Q: How does a binder grip a mostly helical site where alanine, valine and proline lie among charged aspartate, glutamate and arginine? It has to cover the nonpolar surface while accommodating the charges. The target is the Death on curing protein from Blastococcus, and the binder is an 88-residue minibinder.

Target: MAGLSVEDLLEVARRTVGPDVRVRDLGLLSAALARMEARALGRDVYPSVEERAAALLHSLATTAPLVQGNRPFAWAATAVYLARRGRPASLTDAQVVDLVTDVLTGRVETVDSIADRLREPA

Starting binder: MSKREERIEKIIERIKRYKYAQIVLEIILYLLKKDLEELEEEEDEDEDKEEEIEEIKKIIKKVLKRMEKVREKIEELEEELEELEEEE

Predicted starting complex, target first:
Amino acid sequence: MAGLSVEDLLEVARRTVGPDVRVRDLGLLSAALARMEARALGRDVYPSVEERAAALLHSLATTAPLVQGNRPFAWAATAVYLARRGRPASLTDAQVVDLVTDVLTGRVETVDSIADRLREPA
Amino acid sequence: MSKREERIEKIIERIKRYKYAQIVLEIILYLLKKDLEELEEEEDEDEDKEEEIEEIKKIIKKVLKRMEKVREKIEELEEELEELEEEE
């Protein structure tokens, strides 16, 4: 299955933040993954790869599941997911910083808006 | 802050960003290789499985090529930084 597991997210966290990374709440990791797979009214809530990635980014950035390093962790997990699904992001480093900042400050709040940013060419 | 110190700080920040990209690419490669191993352990061969294996291999090749470019860029920046620090 080409989805992400909690173990995958922990591996991302260890590699991006450090081997001693501390998880504040494993439930927040689990909830972020469950959101990506959400079904309602007989349908996938996030049907496209980019919408699922956007939901993941939003959840990890805004709920802060790690003690430290949530921003690099949130982007890394999102980038890993996109690449594993065969749709790697083409954002520049500057565009990544802007996107994560906009999500954290509330300037971009919707999954649709985040997904549009993930589809942007460099 | 002097003009030289500003340039040194910009190079250090660029190196940090490239090293972060390197980590992300390494994670991507790790997980893609695991996907490939799982598919190849399934002895049943059908056309859809063979096509998926080839798609994963294509992505792995692109990741490896990008990793090499990132490594080269880090080396260039580290050399530039070393030269600026030697000008004291």
């Amino acid at each position: 299955m080409a989805g992400l597991s909690v173990e995958d997210l922990l591996e991302v966290a260890r590699r991006t933040v450090g081997p001693d990374v501390r998880v504040r709440d494993l439930g927040l990791l689990s909830a972020a993954l469950a959101r990506m797979e959400a079904r309602a009214l007989g349908r996938d809530v996030y049907p496209s790869v980019e919408e699922r990635a956007a939901a993941l980014l939003h959840s990890l950035a805004t709920t802060a599941p790690l003690v430290q390093g949530n921003r690099p962790f949130a982007w890394a997990a999102t980038a890993v997911y996109l690449a594993r699904r065969g749709r790697p992001a083409s954002l520049t480093d500057a565009q990544v910083v802007d996107l994560v900042t906009d999500v954290l400050t509330g300037r971009v709040e919707t999954v649709d808006s985040i997904a549009d940013r993930l589809r942007e060419p460099a | 802050m002097s003009k030289r110190e500003e340039r040194i700080e910009k190079i250090i920040e660029r190196i940090k960003r490239y090293k972060y990209a390197q980590i992300v690419l390494e994670i991507i490669l790790y997980l893609l290789k695991k996907d490939l191993e799982e598919l190849e352990e399934e002895e049943d061969e059908d056309e859809d499985k063979e096509e998926e294996i080839e798609e994963i291999k294509k992505i792995i090749k692109k990741v490896l090529k990008r990793m090499e470019k990132v490594r080269e860029k880090i080396e260039e920046l580290e050399e530039e930084l070393e030269e600026l620090e030697e000008e004291e």

A: The binder's first helix makes the starting contacts, with nonpolar and aromatic side chains in the middle and charged ones at either end. All structures and binding effects here are computed estimates that only experiments could confirm. Each design mutates the binder and is compared with the baseline, the best design so far.

Q: Binder Asp35 forms a salt bridge with target Arg84. Does p.Asp35Glu reduce the binder's affinity?

A: Yes, it reduces predicted affinity, and the binder has no reliable placement. Glutamate keeps the charge but is a methylene longer, so reach may matter here. Asp35 stays.

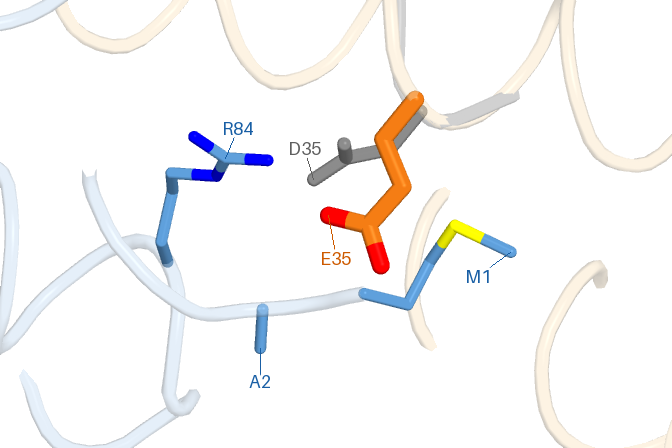
The p.Asp35Glu site with target Met1, Ala2 and Arg84, showing the old side chain in gray, the new in orange and the target's residues in blue. Dashes in these pictures mark polar contacts in a single prediction; the discussion ignores those that don't recur across predictions.

Q: Binder Ile23 rests against target Arg15 and Thr16. If I introduce p.Ile23Val, does binding go down?

A: No, predicted binding holds about steady. Valine reaches the same partners, suggesting that isoleucine's extra carbon adds little. The baseline keeps isoleucine.

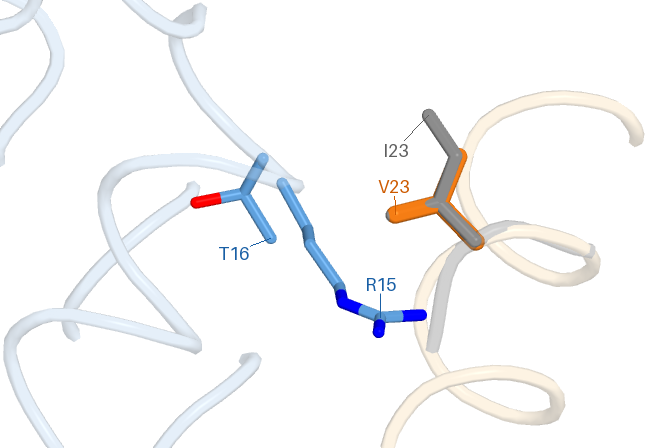
The p.Ile23Val site with target Arg15 and Thr16.

Q: Is p.Asp35Ile, replacing the salt-bridge partner of target Arg84, an upgrade or a downgrade?

A: A predicted downgrade, with no dependable bound arrangement. Isoleucine offers arginine neither a negative charge nor a hydrogen-bond acceptor, which probably explains the loss. It is dropped.

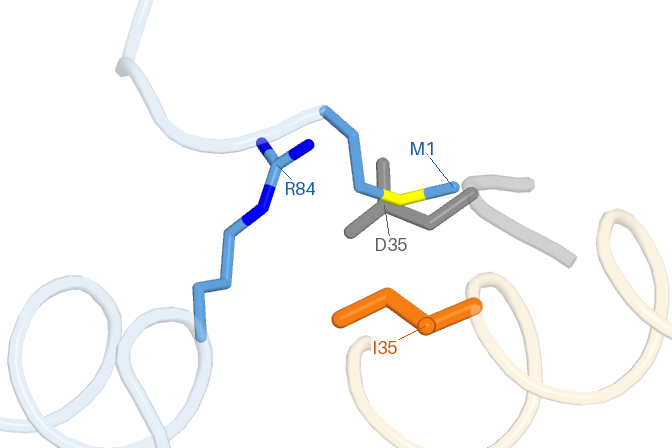
The p.Asp35Ile site with target Met1 and Arg84.

Q: Binder Arg17 lies against target Asp93 and forms a salt bridge with it. Does p.Arg17Glu reduce affinity?

A: Yes, computed affinity falls, and the binder's position becomes uncertain. An acid facing another acid plausibly turns attraction into repulsion, though simply losing arginine may also matter. Arg17 stays.

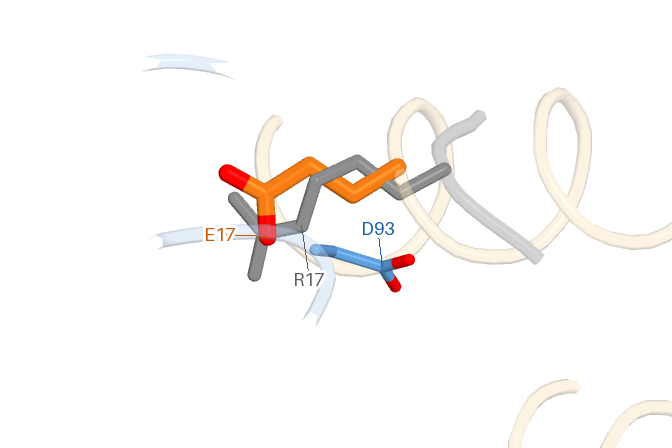
The p.Arg17Glu site with target Asp93.

Q: Binder Leu31 leans on target Arg84. So if I introduce p.Leu31Gly, does binding go down?

A: Yes, it is predicted to drop, and no trustworthy complex emerges. Glycine removes the packing side chain and tends to destabilize helices, and either effect could contribute. The baseline stands.

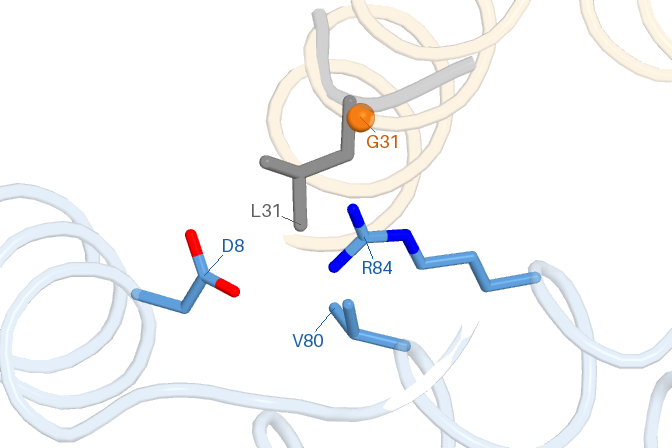
The p.Leu31Gly variant overlaid on the earlier design's pose, with target Asp8, Val80 and Arg84.

Q: Binder Tyr30 contacts target Glu11. Is p.Tyr30His an upgrade or a downgrade?

A: Neither; the prediction is a sideways move. Histidine sits against target Arg15 instead, apparently exchanging one contact for another of similar worth. It is not adopted.

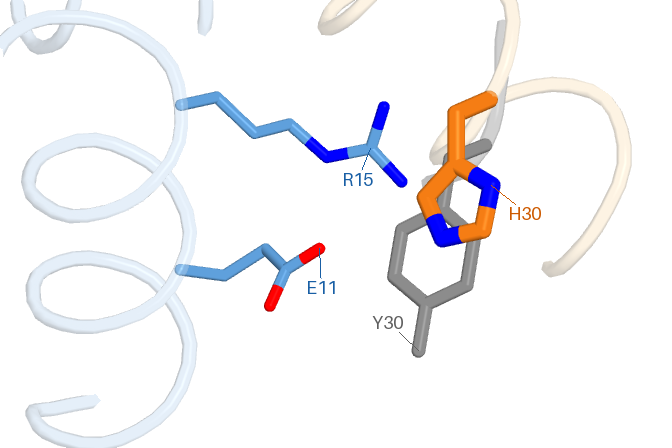
The p.Tyr30His site with target Glu11 and Arg15.

Q: Binder Glu26 only grazes target Arg15. Does p.Glu26Gln reduce affinity?

A: Yes, modelled affinity is lower, and the binding geometry is unresolved. So faint a contact hardly explains this, although attraction to the arginine could act without close packing. Glu26 stays.

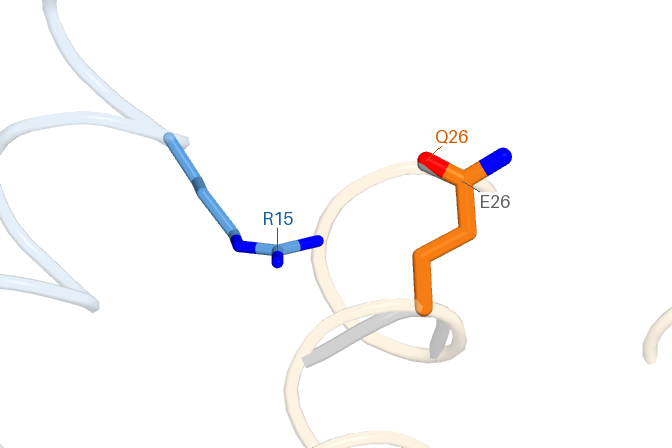
The p.Glu26Gln site with target Arg15.

Q: If p.Tyr30Phe removes the hydroxyl from the binder ring beside target Glu11, does binding go down?

A: No, it is expected to hold about steady. Phenylalanine touches target Glu11 and Arg15, and binder Glu52 picks up a contact with target Met1. The hydroxyl seems dispensable, but the added contacts bring no clear benefit, so the baseline is unchanged.

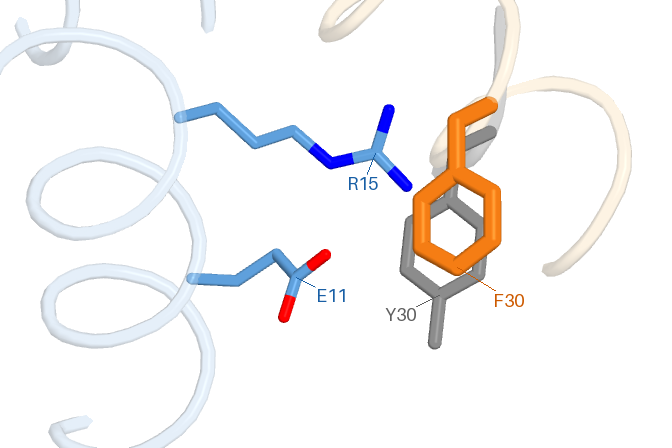
The p.Tyr30Phe site with target Glu11 and Arg15.

Q: And p.Tyr30Trp, at that same contact with target Glu11: upgrade or downgrade?

A: A large predicted upgrade. Tryptophan lies against target Glu11 and Arg15. Phenylalanine reaches both too, so the likely advantage is the broader indole ring, which can cover more of these long side chains. Trp30 is carried forward in the new baseline.

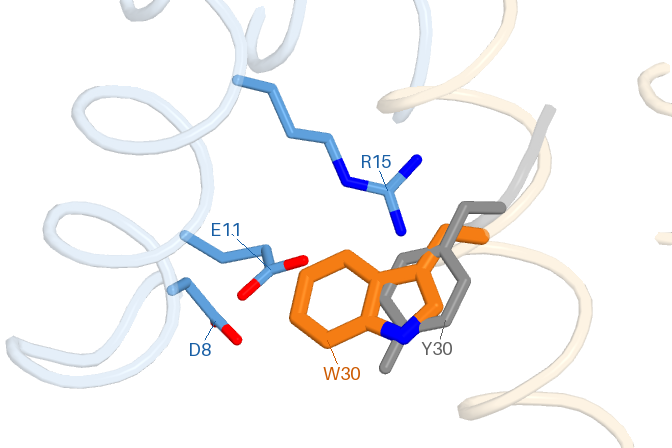
The p.Tyr30Trp site with target Asp8, Glu11 and Arg15.

Q: Binder Glu50, on the second helix, makes no lasting contact with the target. Does p.Glu50Arg reduce affinity?

A: No, it leaves predicted affinity about as is. Arginine finds no regular partner either, so the charge reversal is probably too far from the target to matter. It is not kept.

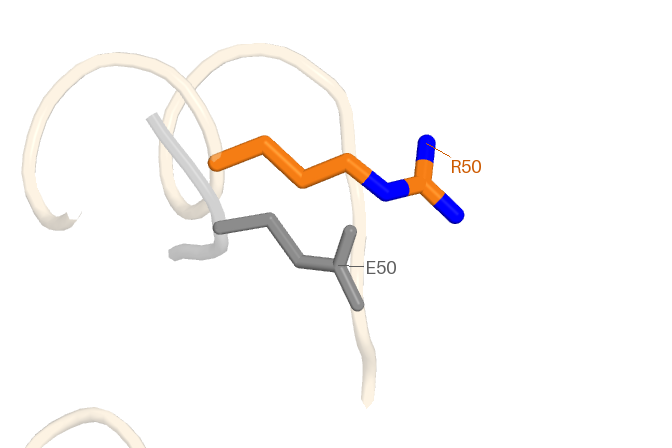
The p.Glu50Arg site, with no target residue near enough to draw.

Q: In this baseline, binder Leu32 rests on target Arg84. If I introduce p.Leu32Lys, does binding go down?

A: Yes, computed binding drops sharply, and the binder cannot be placed with confidence. Lysine replaces a nonpolar contact with a positive charge near arginine, a likely source of repulsion. Leu32 stays.

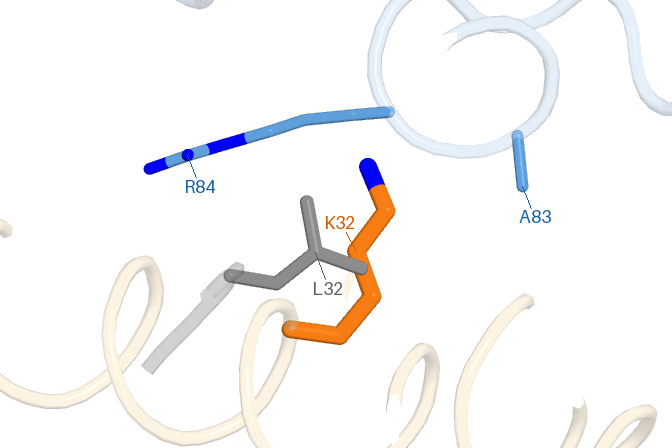
The p.Leu32Lys site with target Ala83 and Arg84.

Q: Binder Arg17 now only brushes target Asp93. Is p.Arg17Tyr an upgrade or a downgrade?

A: A large predicted downgrade, without a well-defined complex. Even in loose contact, arginine may supply a useful positive charge near the aspartate, which tyrosine cannot. The baseline stands.

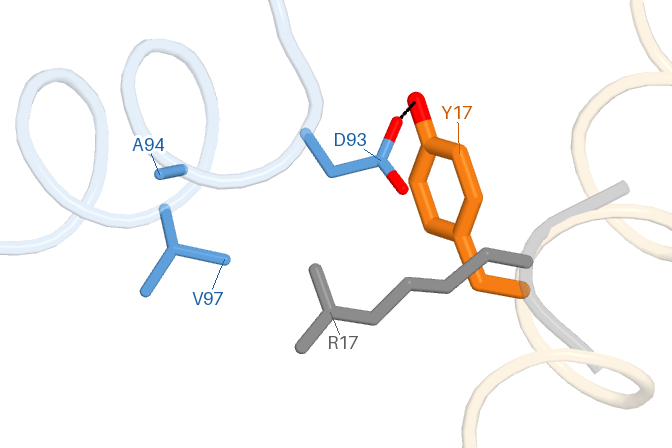
The p.Arg17Tyr site with target Asp93, Ala94 and Val97.

Q: Binder Tyr20 hydrogen-bonds to the backbone of target Pro72 and Ala76, and nestles against Pro72 and Trp75. Does p.Tyr20Phe reduce affinity?

A: Yes, it lowers predicted affinity. The ring now touches target Thr16 and Pro72, but the hydrogen bonds and the Trp75 contact are gone. The hydroxyl probably anchors the ring in place, and Tyr20 is retained.

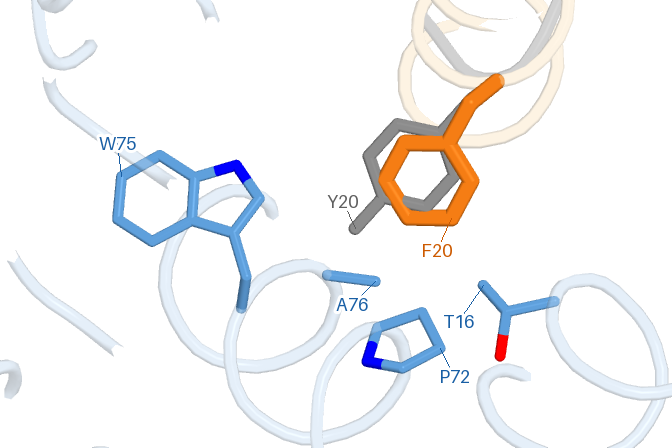
The p.Tyr20Phe site with target Thr16, Pro72, Trp75 and Ala76.

Q: Binder Leu31 currently contacts target Asp8 and Arg84. If I introduce p.Leu31Gln, does binding go down?

A: Yes, modelled binding falls steeply. Glutamine touches target Val80 and Arg84, and binder Ile28 gains target Ala79. However, binder Ile23 loses target Arg15 and Thr16, and binder Glu52 loses a hydrogen bond to the backbone of target Met1. A polar amide is probably costly to bury here. It is discarded.

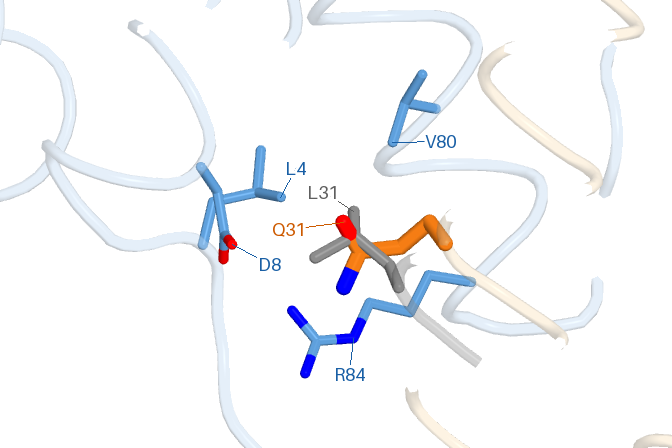
The p.Leu31Gln site with target Leu4, Asp8, Val80 and Arg84.

Q: Is p.Arg17His, where the binder's arginine lightly touches target Asp93, an upgrade or a downgrade?

A: A downgrade in the prediction, even though histidine sits against Asp93 and hydrogen-bonds to it. Histidine is mostly neutral, so a preference for positive charge would fit this result, as it does those for glutamate and tyrosine. Arg17 stays.

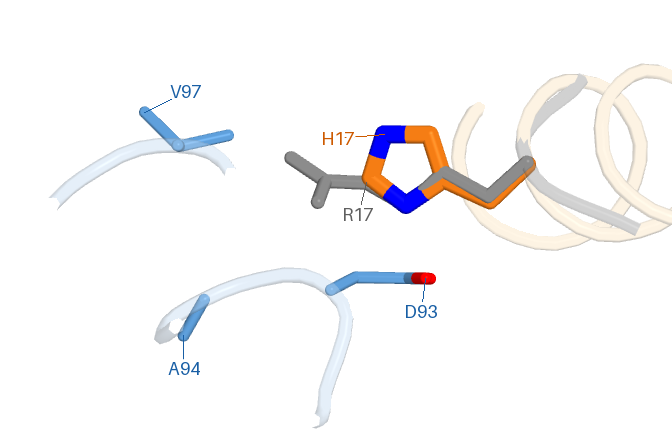
The p.Arg17His site with target Asp93, Ala94 and Val97.

Q: Does p.Tyr20Trp reduce affinity? It replaces the binder tyrosine that touches target Trp75 and bonds to the backbone of Pro72 and Ala76.

A: Yes, expected affinity is far lower, and no convincing pose remains. Tryptophan, like phenylalanine, lacks the hydroxyl, and its bulk may also fit poorly here. The baseline keeps tyrosine.

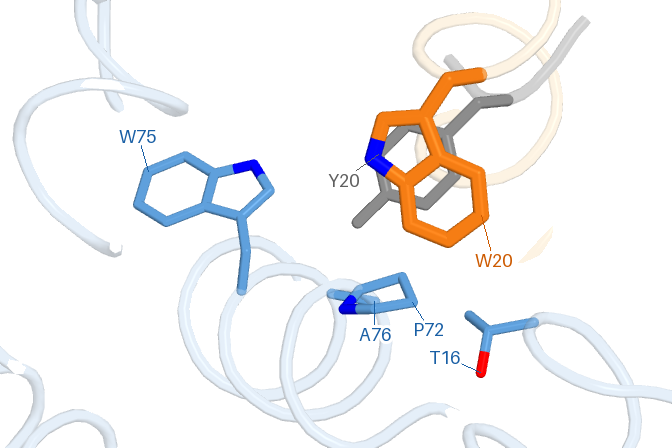
The p.Tyr20Trp site with target Thr16, Pro72, Trp75 and Ala76.

Q: If I introduce p.Glu26Tyr, where the binder's glutamate skims target Arg15, does binding go down?

A: Yes, predicted binding drops a long way, leaving the contacts uncertain. Both tyrosine and glutamine remove the negative charge, which hints that it helps attract the target or stabilize the binder's helix. Glu26 remains.

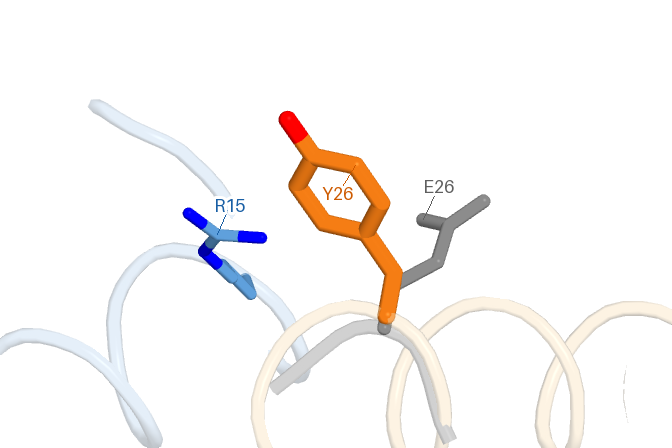
The p.Glu26Tyr variant overlaid on the earlier design's pose, with target Arg15.

Q: Is p.Asp35Asn, at the salt bridge to target Arg84, an upgrade or a downgrade?

A: A large computed downgrade, with no reliable docking position. Asparagine keeps roughly the size without the charge, while glutamate keeps the charge without the size. The position appears to need both, so Asp35 stays.

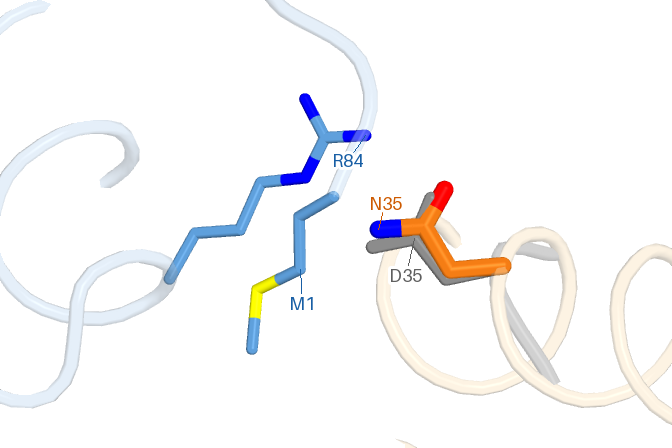
The p.Asp35Asn variant overlaid on the earlier design's pose, with target Met1 and Arg84.

Q: Binder Leu31 sits against target Asp8 and Arg84. Does p.Leu31Phe reduce affinity?

A: No, it raises predicted affinity greatly. Phenylalanine keeps those partners and adds target Glu11, Val12 and Val80, while binder Ile28 gains target Ala79. In exchange, binder Tyr20 loses its hydrogen bond to target Ala76, binder Ile23 loses target Arg15, and binder Ile27 loses target Val12. The ring probably fills space that leucine leaves open, and a need for nonpolar bulk also fits the glycine and glutamine results. Phe31 joins the baseline.

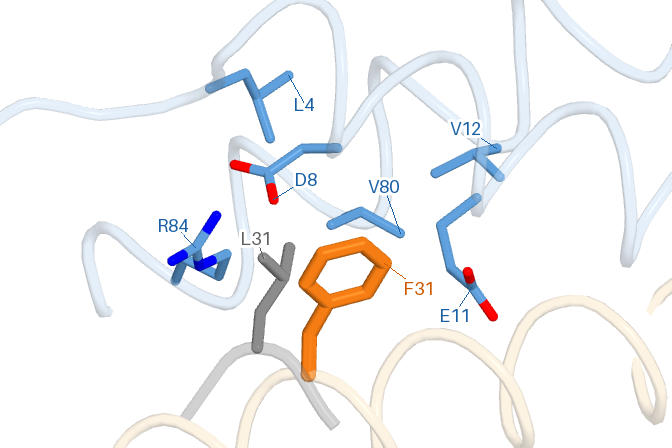
The p.Leu31Phe site with target Leu4, Asp8, Glu11, Val12, Val80 and Arg84.

Q: Which design comes out best overall?

A: The one carrying p.Tyr30Trp/p.Leu31Phe. It is predicted to bind far better than the start, with a confidently modelled interface.

Final binder: MSKREERIEKIIERIKRYKYAQIVLEIILWFLKKDLEELEEEEDEDEDKEEEIEEIKKIIKKVLKRMEKVREKIEELEEELEELEEEE

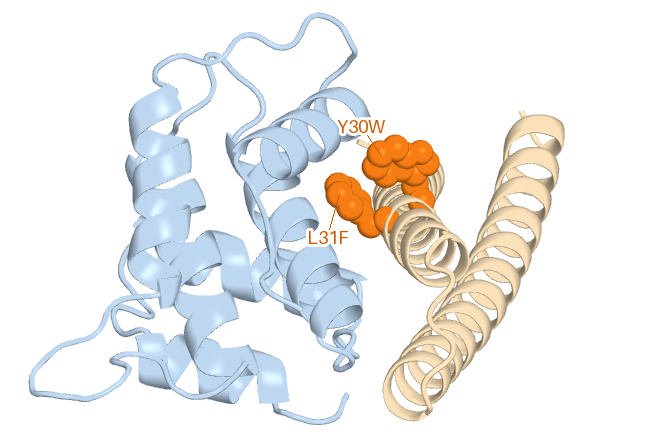
The whole final complex, with the target in pale blue, the binder in pale orange and the side chains changed from the start as orange spheres.

Q: What does this target want from a binder?

A: The predictions favor a helix with large aromatic side chains at adjacent positions: Trp30 across target Glu11 and Arg15, and Phe31 reaching target Val12 and Val80 between the charged residues. Binder Val24, Ile27 and Ile28 continue the nonpolar face over target Ala76, Ala79, Val80 and Ala83, and Ile59 on the second helix meets target loop residues Gly86 and Pro88, though no mutation tests these positions.

Around that core, they favor binder Tyr20 with its hydroxyl bonded to the backbone of target Pro72, and both nonpolar Leu32 and short, acidic Asp35 beside target Arg84. They also favor keeping binder Arg17 and Glu26, probably for their charges, despite their faint contacts.

They disfavor glycine or a polar amide at binder position 31, lysine at 32, and phenylalanine or tryptophan at 20, so a larger ring is expected to help only where it suits the local surface. Valine at 23 and arginine at 50 make little predicted difference.